# Designing a minibinder against acylphosphatase

An arginine is the landmark of this site on acylphosphatase. It sits where a glycine-rich loop runs into a helix, with a serine next door and a lysine one turn along. The binder is a 71-residue miniprotein that meets this surface with its first and third helices.

Target sequence: MNQTKPVKKHVYISGRVQGVGFRSFLKSNAARIGINGWVKNLPDGRVEAVFAGEKEKVARILQLAKEGPAWARVDNIEEEDQPYKNDYNGFKIKF

Starting binder: SLTPDEIEVRNLAGDIAYLARELKFNRERFMRELAEIIRRYLSGEISAREAVAELRRLNARADAALEREFQ

Predicted starting complex, target first:
């Protein structure tokens, strides 16, 4: 595996994304894939998340986020690269 | 408008319903526990803050149950 350098993406997910299990969807999939970080609901109706891990694994969780759980409608995802600092242990829902 | 706790009750209910639907075992148990918390909240037996606390515990239990199924 020649491209396993860790990355960190900070994302904002817009659409009908709260109250549809999006936080649990991301936490469950992040745990299966091996992604660290967190997810939270914002007061403005968006979902905010950080995905940190191997580049290919972060790409996988981002693709899943674009699909969303069955009852979600994802209209847009803003992605920002951030410096990887190994700041997270596991993936958590923040309240 | 809704308070932050009232909003979180709705969001946690969605999160728990998602987890319950993913379970192979105990799905109906978790759905019944969720429904009972929501019933007590809507009837005024418990406050939004109390409902959030109970829902967070149920969410943690459902999440742990799902993780066990993938082992």
């Amino acid at each position: 595996m020649n491209q396993t350098k860790p990355v960190k993406k900070h994302v904002y997910i817009s659409g009908r994304v709260q109250g549809v299990g999006f936080r649990s969807f991301l936490k469950s999939n992040a745990a299966r894939i091996g992604i660290n970080g967190w997810v939270k609901n914002l007061p403005d109706g968006r979902v905010e998340a950080v995905f940190a891990g191997e580049k290919e694994k972060v790409a996988r969780i981002l693709q899943l986020a674009k699909e969303g759980p069955a009852w979600a409608r994802v209209d847009n995802i803003e992605e920002e690269d951030q410096p990887y600092k190994n700041d997270y242990n596991g993936f958590k829902i923040k309240f | 408008s809704l308070t932050p706790d009232e909003i979180e009750v709705r969001n946690l209910a969605g999160d728990i319903a998602y987890l319950a639907r993913e379970l192979k075992f105990n799905r109906e148990r978790f759905m019944r526990e969720l429904a009972e918390i929501i019933r007590r909240y809507l009837s005024g037996e418990i406050s939004a803050r109390e409902a959030v606390a109970e829902l967070r515990r149920l969410n943690a239990r459902a999440d742990a149950a799902l993780e066990r199924e993938f082992q």

All structures here are modelled, and the effects on binding are calculated from them rather than measured.

At the start, binder helix 1 places E8 and D15 in salt bridges with that arginine, target R23. Binder N11 hydrogen-bonds to the backbone of target G19, and binder Y18 lies against target S24, F25 and P69. From helix 3, R56 rests on target F95 and D63 pairs with target K27. Each design is made from the best one so far, called the reference, and compared with it.

## Where the binder meets the target helix

The first design combines R10->P in helix 1 with F70->R at the end of helix 3, and it is predicted to bind more tightly. Position 10 only grazes target G19 with either residue. Binder F70 lies against target R32, whereas R70 hydrogen-bonds to target S28. A polar side chain may suit this polar edge, but the effects of the mutations cannot be separated. Both carry forward.

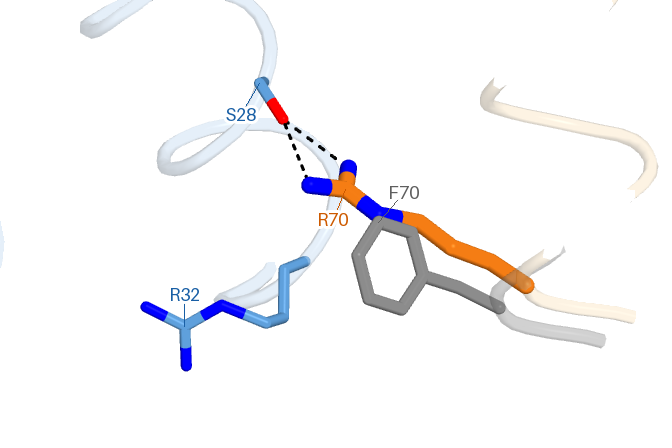
F70->R near target S28 and R32, with the old side chain in gray, the new one in orange and target residues in blue. Throughout, dashed lines are the polar contacts of just the one model drawn; the text follows the consensus of the predictions, so the two can differ.

Next, E22->Q with D63->E is favored by the calculation, and this design becomes the reference. Binder position 22 has no lasting target contact before or after. E63 keeps the salt bridge to target K27 and also touches and hydrogen-bonds to target S24, while binder D15 shifts its packing from target R23 and S24 to G21. Glutamate's extra reach is a plausible explanation, though Q22 may contribute.

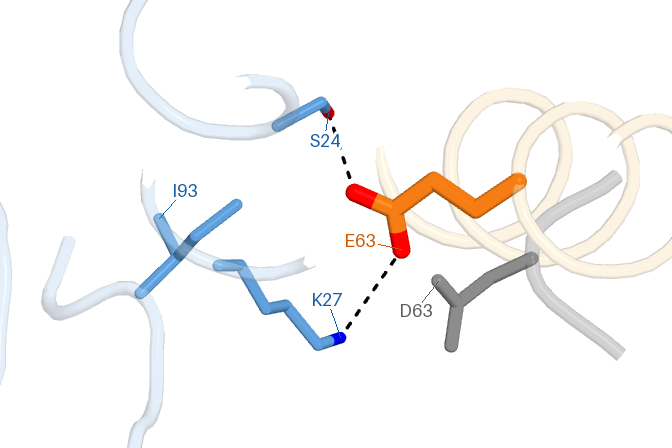
D63->E beside target S24, K27 and I93.

L19->F, in helix 1, is predicted to impair binding, so leucine stays. Either side chain rests on target S24, but the neighbors rearrange. Binder D15 moves back toward target R23 and S24, binder Y18 loses target G21, and binder R21 loses target W71. The bulkier ring may disturb how the helix sits without finding a new partner.

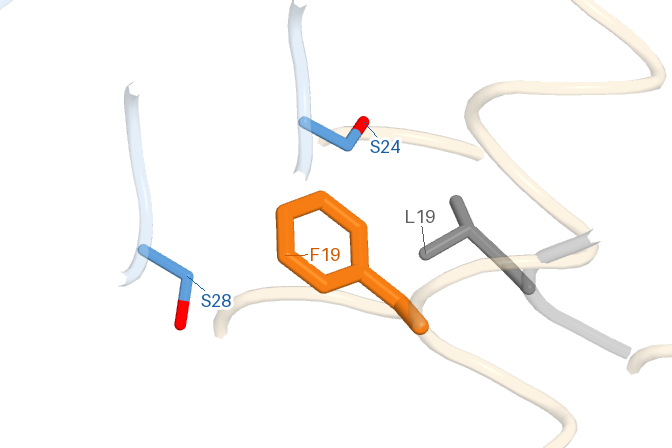
L19->F with target S24 and S28.

The calculation strongly disfavors R70->W. In the reference, binder R70 only brushes target S28, while tryptophan lies against both S28 and R32 of the target. The added contact does not explain the loss, although a large aromatic ring may be a poor match for this polar patch. Arginine is retained.

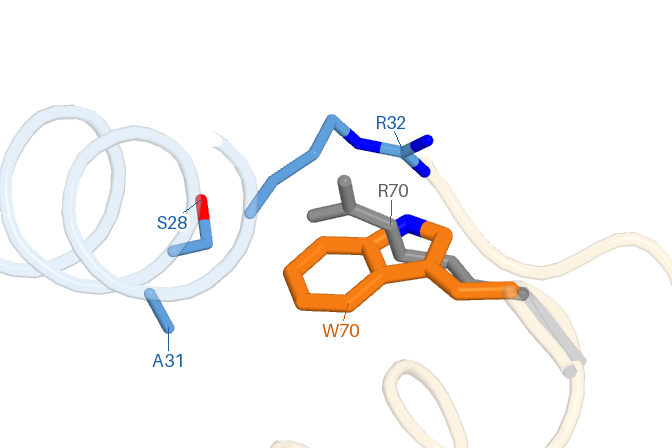
R70->W near target S28, A31 and R32, with the old binder laid onto the new pose.

## The glycine-rich loop and the middle of helix 3

With N11->Q and R56->M together, the binder is predicted to bind much more weakly, and neither is kept. In the current reference, binder N11 hydrogen-bonds to target Q18. The longer glutamine touches and hydrogen-bonds to target Q18 and N41, while M56 still rests on target F95 but lacks arginine's charge. These contacts offer no clear reason for the drop, and either mutation could be responsible.

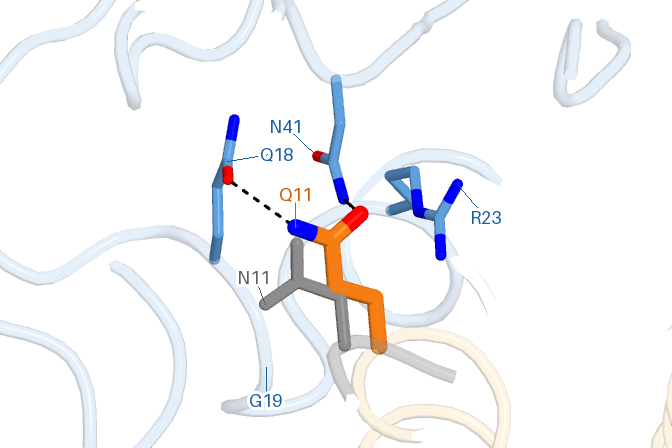
N11->Q among target Q18, G19, R23 and N41.

A broader design, N11->Y, L19->F, E63->A and R70->K, is heavily disfavored by the calculation and is dropped. It has no reliable bound arrangement, so only the old contacts can be read. Alanine cannot replace the salt bridge from binder E63 to target K27, tyrosine needs more room beside target Q18, and F19 is already disfavored alone. Several costs may be adding up.

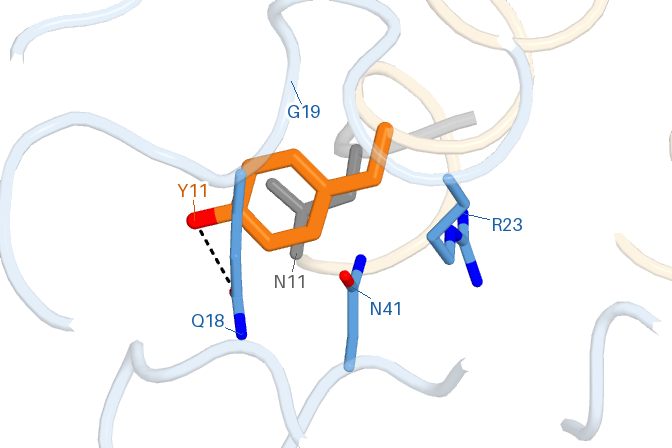
N11->Y with target Q18, G19, R23 and N41.

On its own, N11->R is predicted to impair binding severely. Binder N11 offers a short-range hydrogen bond to target Q18, and with arginine there the model cannot place the binder with confidence. A long, positive side chain may fit poorly so near target R23. Glutamine, tyrosine and arginine are all larger than asparagine, which suggests limited room, although only arginine is tested alone. N11 stays.

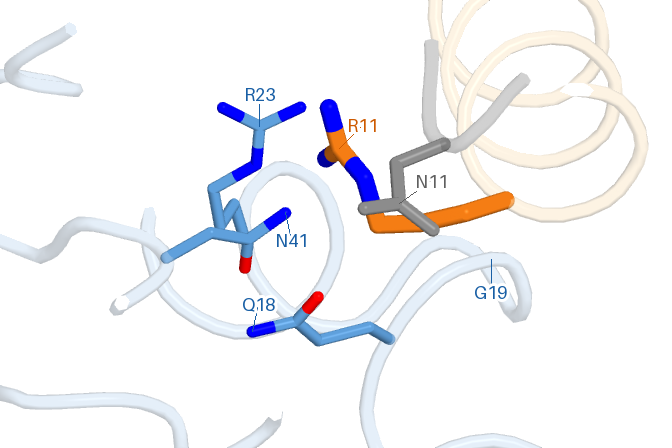
N11->R beside target Q18, G19, R23 and N41.

Pairing R56->Q with E63->Q gives a design predicted to bind far more weakly, leaving the reference unchanged. Binder Q56 still lies on target F95. Q63 touches target K27 but loses the salt bridge, along with the hydrogen bond to target S24. Since glutamine is about as long as glutamate, the missing charge is a reasonable suspect, but position 56 loses a charge too.

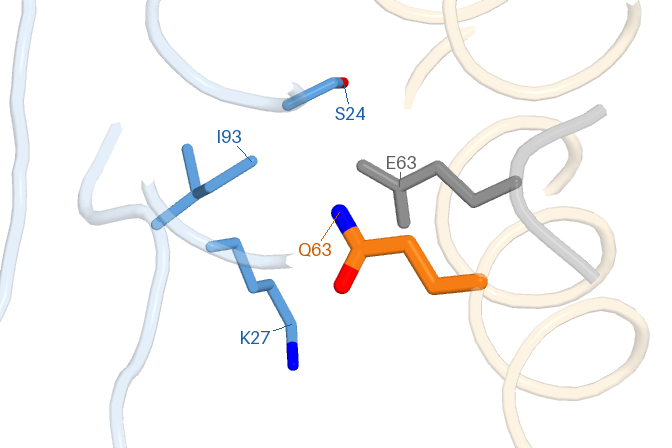
E63->Q near target S24, K27 and I93.

N59->H, in helix 3, is predicted to improve binding and joins the reference. Both asparagine and histidine hydrogen-bond to target S24, and binder D15 now packs against target R23 and S24 instead of G21. The gain belongs to this mutation alone. Perhaps the imidazole ring fills the space better while preserving the polar contact.

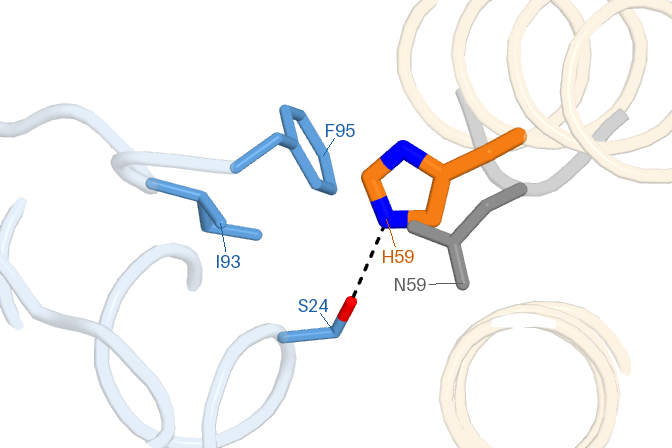
N59->H with target S24, I93 and F95.

## Around target R23 and S24

In helix 1, E8->A with Y18->Q is strongly disfavored by the calculation and is discarded. No dependable pose emerges. Alanine removes the carboxylate that pairs with target R23, and glutamine replaces the ring that covers target G21, S24, F25 and P69. Either the lost charge pair or the lost packing could account for the result.

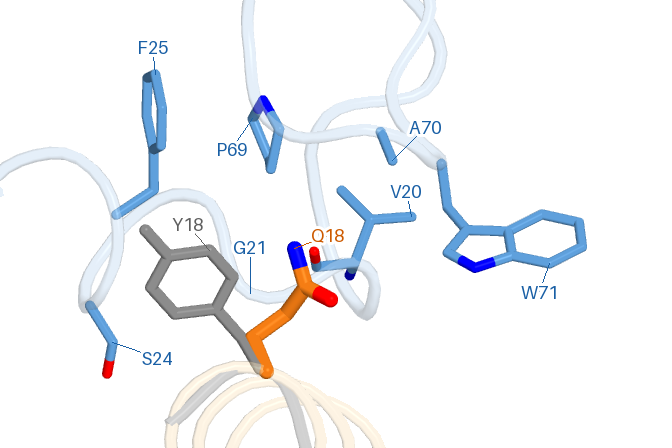
Y18->Q near target G21, S24, F25 and P69, with the variant laid onto the earlier design's pose.

H59->N and E63->D restore the starting residues at those positions, and the design is predicted to bind much more weakly. Binder N59 only skims target S24, I93 and F95, without histidine's hydrogen bond to S24. D63 keeps the salt bridge to target K27 but no longer packs against it, and binder D15 loses its packing on target S24. Reach and fit appear to matter as well as charge, and H59 and E63 remain.

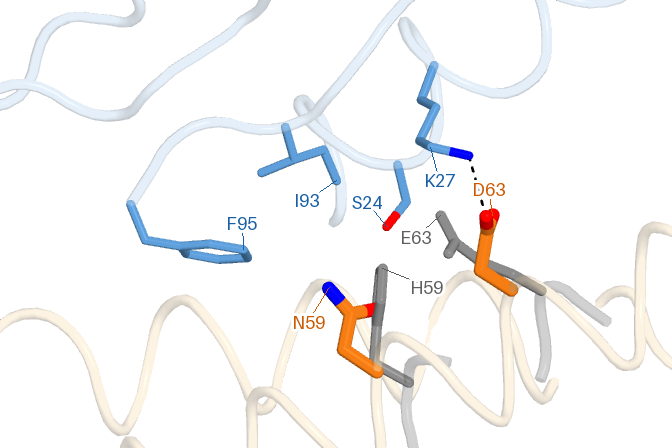
H59->N and E63->D beside target S24, K27, I93 and F95.

Combining L19->D with L66->P is predicted to impair binding greatly, so both leucines stay. Binder D19 trades packing on target S24 for a hydrogen bond, and P66 loses leucine's slight touch on target S28. Partly burying a carboxylate may cost more than the hydrogen bond returns, and proline may distort helix 3. This design cannot distinguish those explanations.

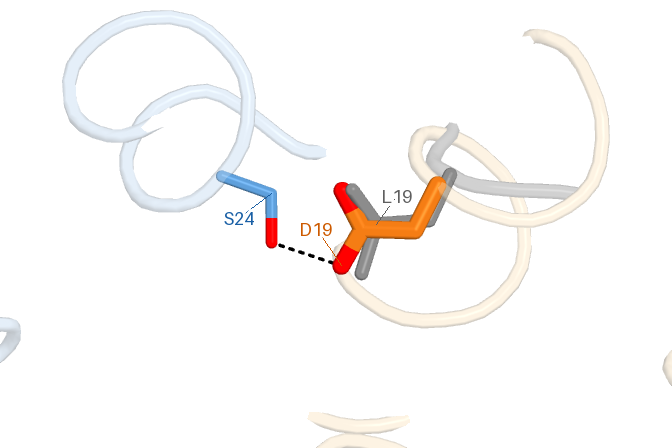
L19->D next to target S24.

## Along helix 1 and its surroundings

G14->E with Y18->V is sharply disfavored by the calculation and is not carried forward. The binder's placement becomes uncertain. In the reference, binder G14 lightly touches target G19, V20 and G21, so adding a side chain could crowd that loop. Valine is also probably too short to cover the patch under binder Y18.

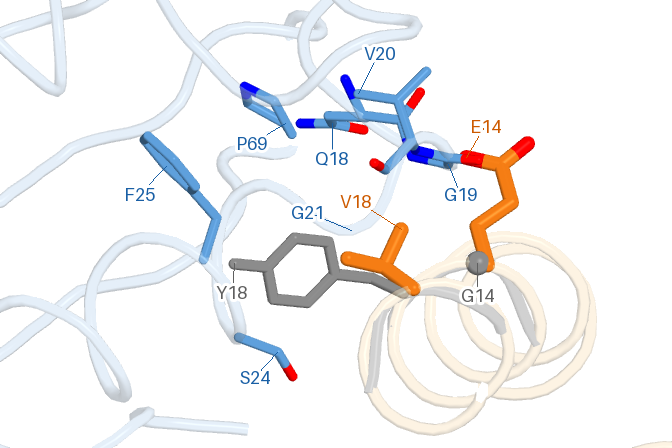
Y18->V and G14->E near target G19, V20, G21, F25 and P69, with the variant laid onto the earlier design's pose.

Another design brings together L12->D, G14->N, Y18->L and L19->N, and it is predicted to bind far more weakly. Again there is no trustworthy pose. Polar residues replace the leucines that rest on target F95 and S24, a side chain appears beside the target loop, and the tyrosine ring is gone. Much of helix 1's packing surface changes at once, so no single cause can be assigned. The reference stands.

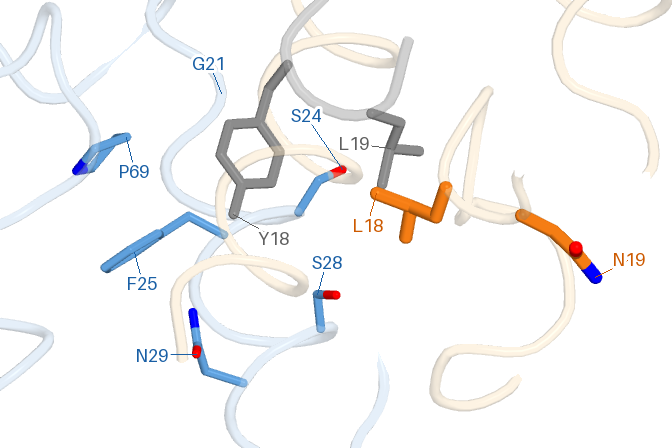
Y18->L and L19->N near target S24, F25, S28 and P69, with the variant laid onto the earlier design's pose.

The calculation strongly disfavors the set D5->Y, G14->E, Y18->I and E63->L, and none is kept. The model fails to settle on a convincing complex. Binder D5 has no steady partner in the reference, so suspicion falls more on the others: possible crowding at position 14, lost aromatic packing at 18, and a leucine at 63 that cannot form a salt bridge with target K27.

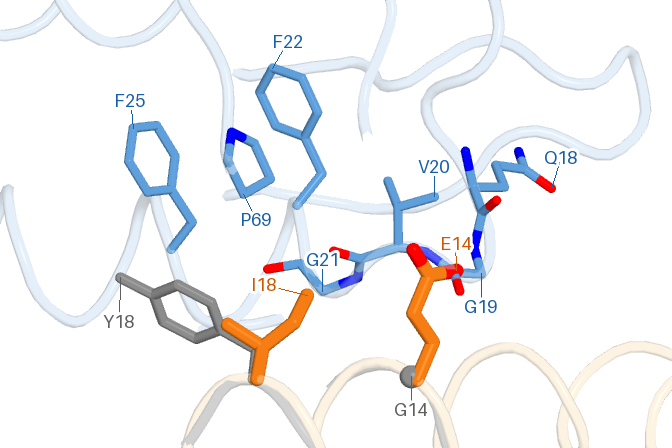
Y18->I and G14->E near target G19, V20, G21, F25 and P69, with the variant laid onto the earlier design's pose.

V9->I and A17->S in helix 1, F25->M in a binder loop and A65->S in helix 3 are together predicted to improve binding, and all enter the reference. None of these positions holds a steady target contact before or after. Elsewhere, binder D15 gains a hydrogen bond to target S24, and binder Y18 loses contact with target G21. A subtle change in the binder's own packing is possible, but the contacts do not establish a cause.

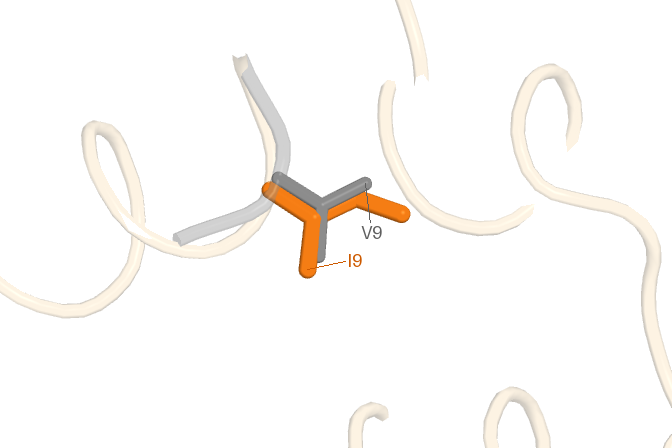
V9->I, with no target residue close enough to be drawn.

With Y18->I and R21->Q, the binder is predicted to bind much more weakly, and the reference is retained. Binder I18 touches target V20 and W71 in place of tyrosine's partners S24, F25 and P69, while position 21 only grazes target W71 either way. Binder N11 switches from the backbone of target G19 to target Q18. Binder D15 loses its packing on target R23 and hydrogen-bonds to the target backbone at V20 instead of S24. This suggests that the tyrosine helps seat helix 1, although it is never mutated alone.

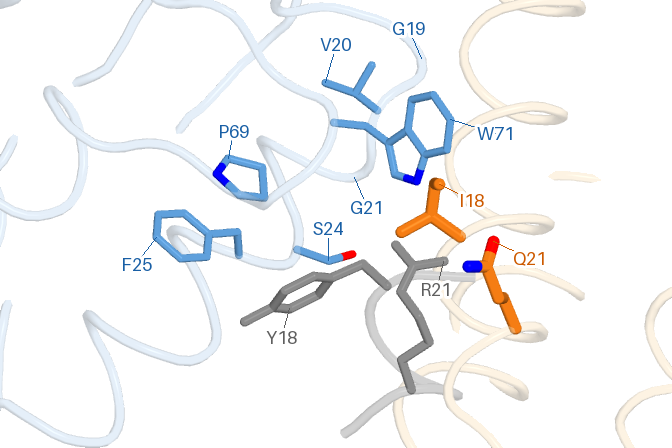
Y18->I and R21->Q among target V20, S24, F25, P69 and W71.

## The interface as a whole

The best design carries V9->I, R10->P, A17->S, E22->Q, F25->M, N59->H, D63->E, A65->S and F70->R. It is predicted to bind much more tightly than the starting binder, and its interface is modelled with confidence.

Final binder: SLTPDEIEIPNLAGDISYLARQLKMNRERFMRELAEIIRRYLSGEISAREAVAELRRLHARAEASLERERQ

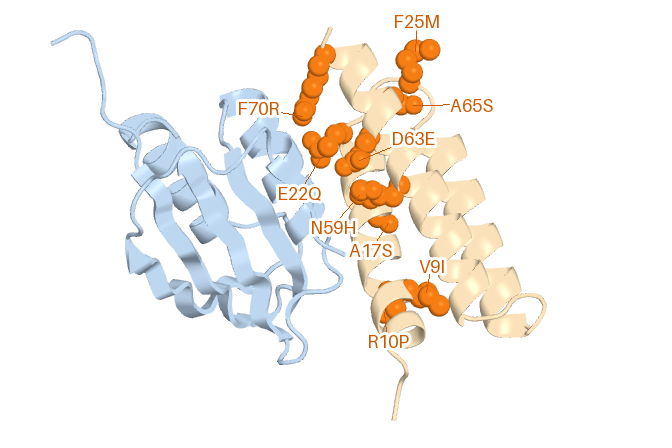
The whole final complex, with the target in pale blue, the binder in pale orange and side chains that differ from the start as orange spheres.

On helix 1, the predictions favor keeping the starting contact residues. The acids E8 and D15 pair with target R23, and D15 also hydrogen-bonds to target S24, though no mutation tests that aspartate. Compact N11 and G14 sit beside the target loop, the leucines L12 and L19 rest on target F95 and S24 respectively, and aromatic Y18 covers target S24, F25 and P69.

On helix 3, they favor histidine at 59 hydrogen-bonding to target S24, glutamate at 63 reaching target K27, and arginines at 56 and 70 beside target F95 and S28 respectively.

Single mutations give the clearest predictions of what to avoid in the binder: arginine at 11, tryptophan at 70 and, less severely, phenylalanine at 19. Combined mutations argue more tentatively against adding a side chain at 14, removing the ring at 18, or shortening or neutralizing the acid at 63.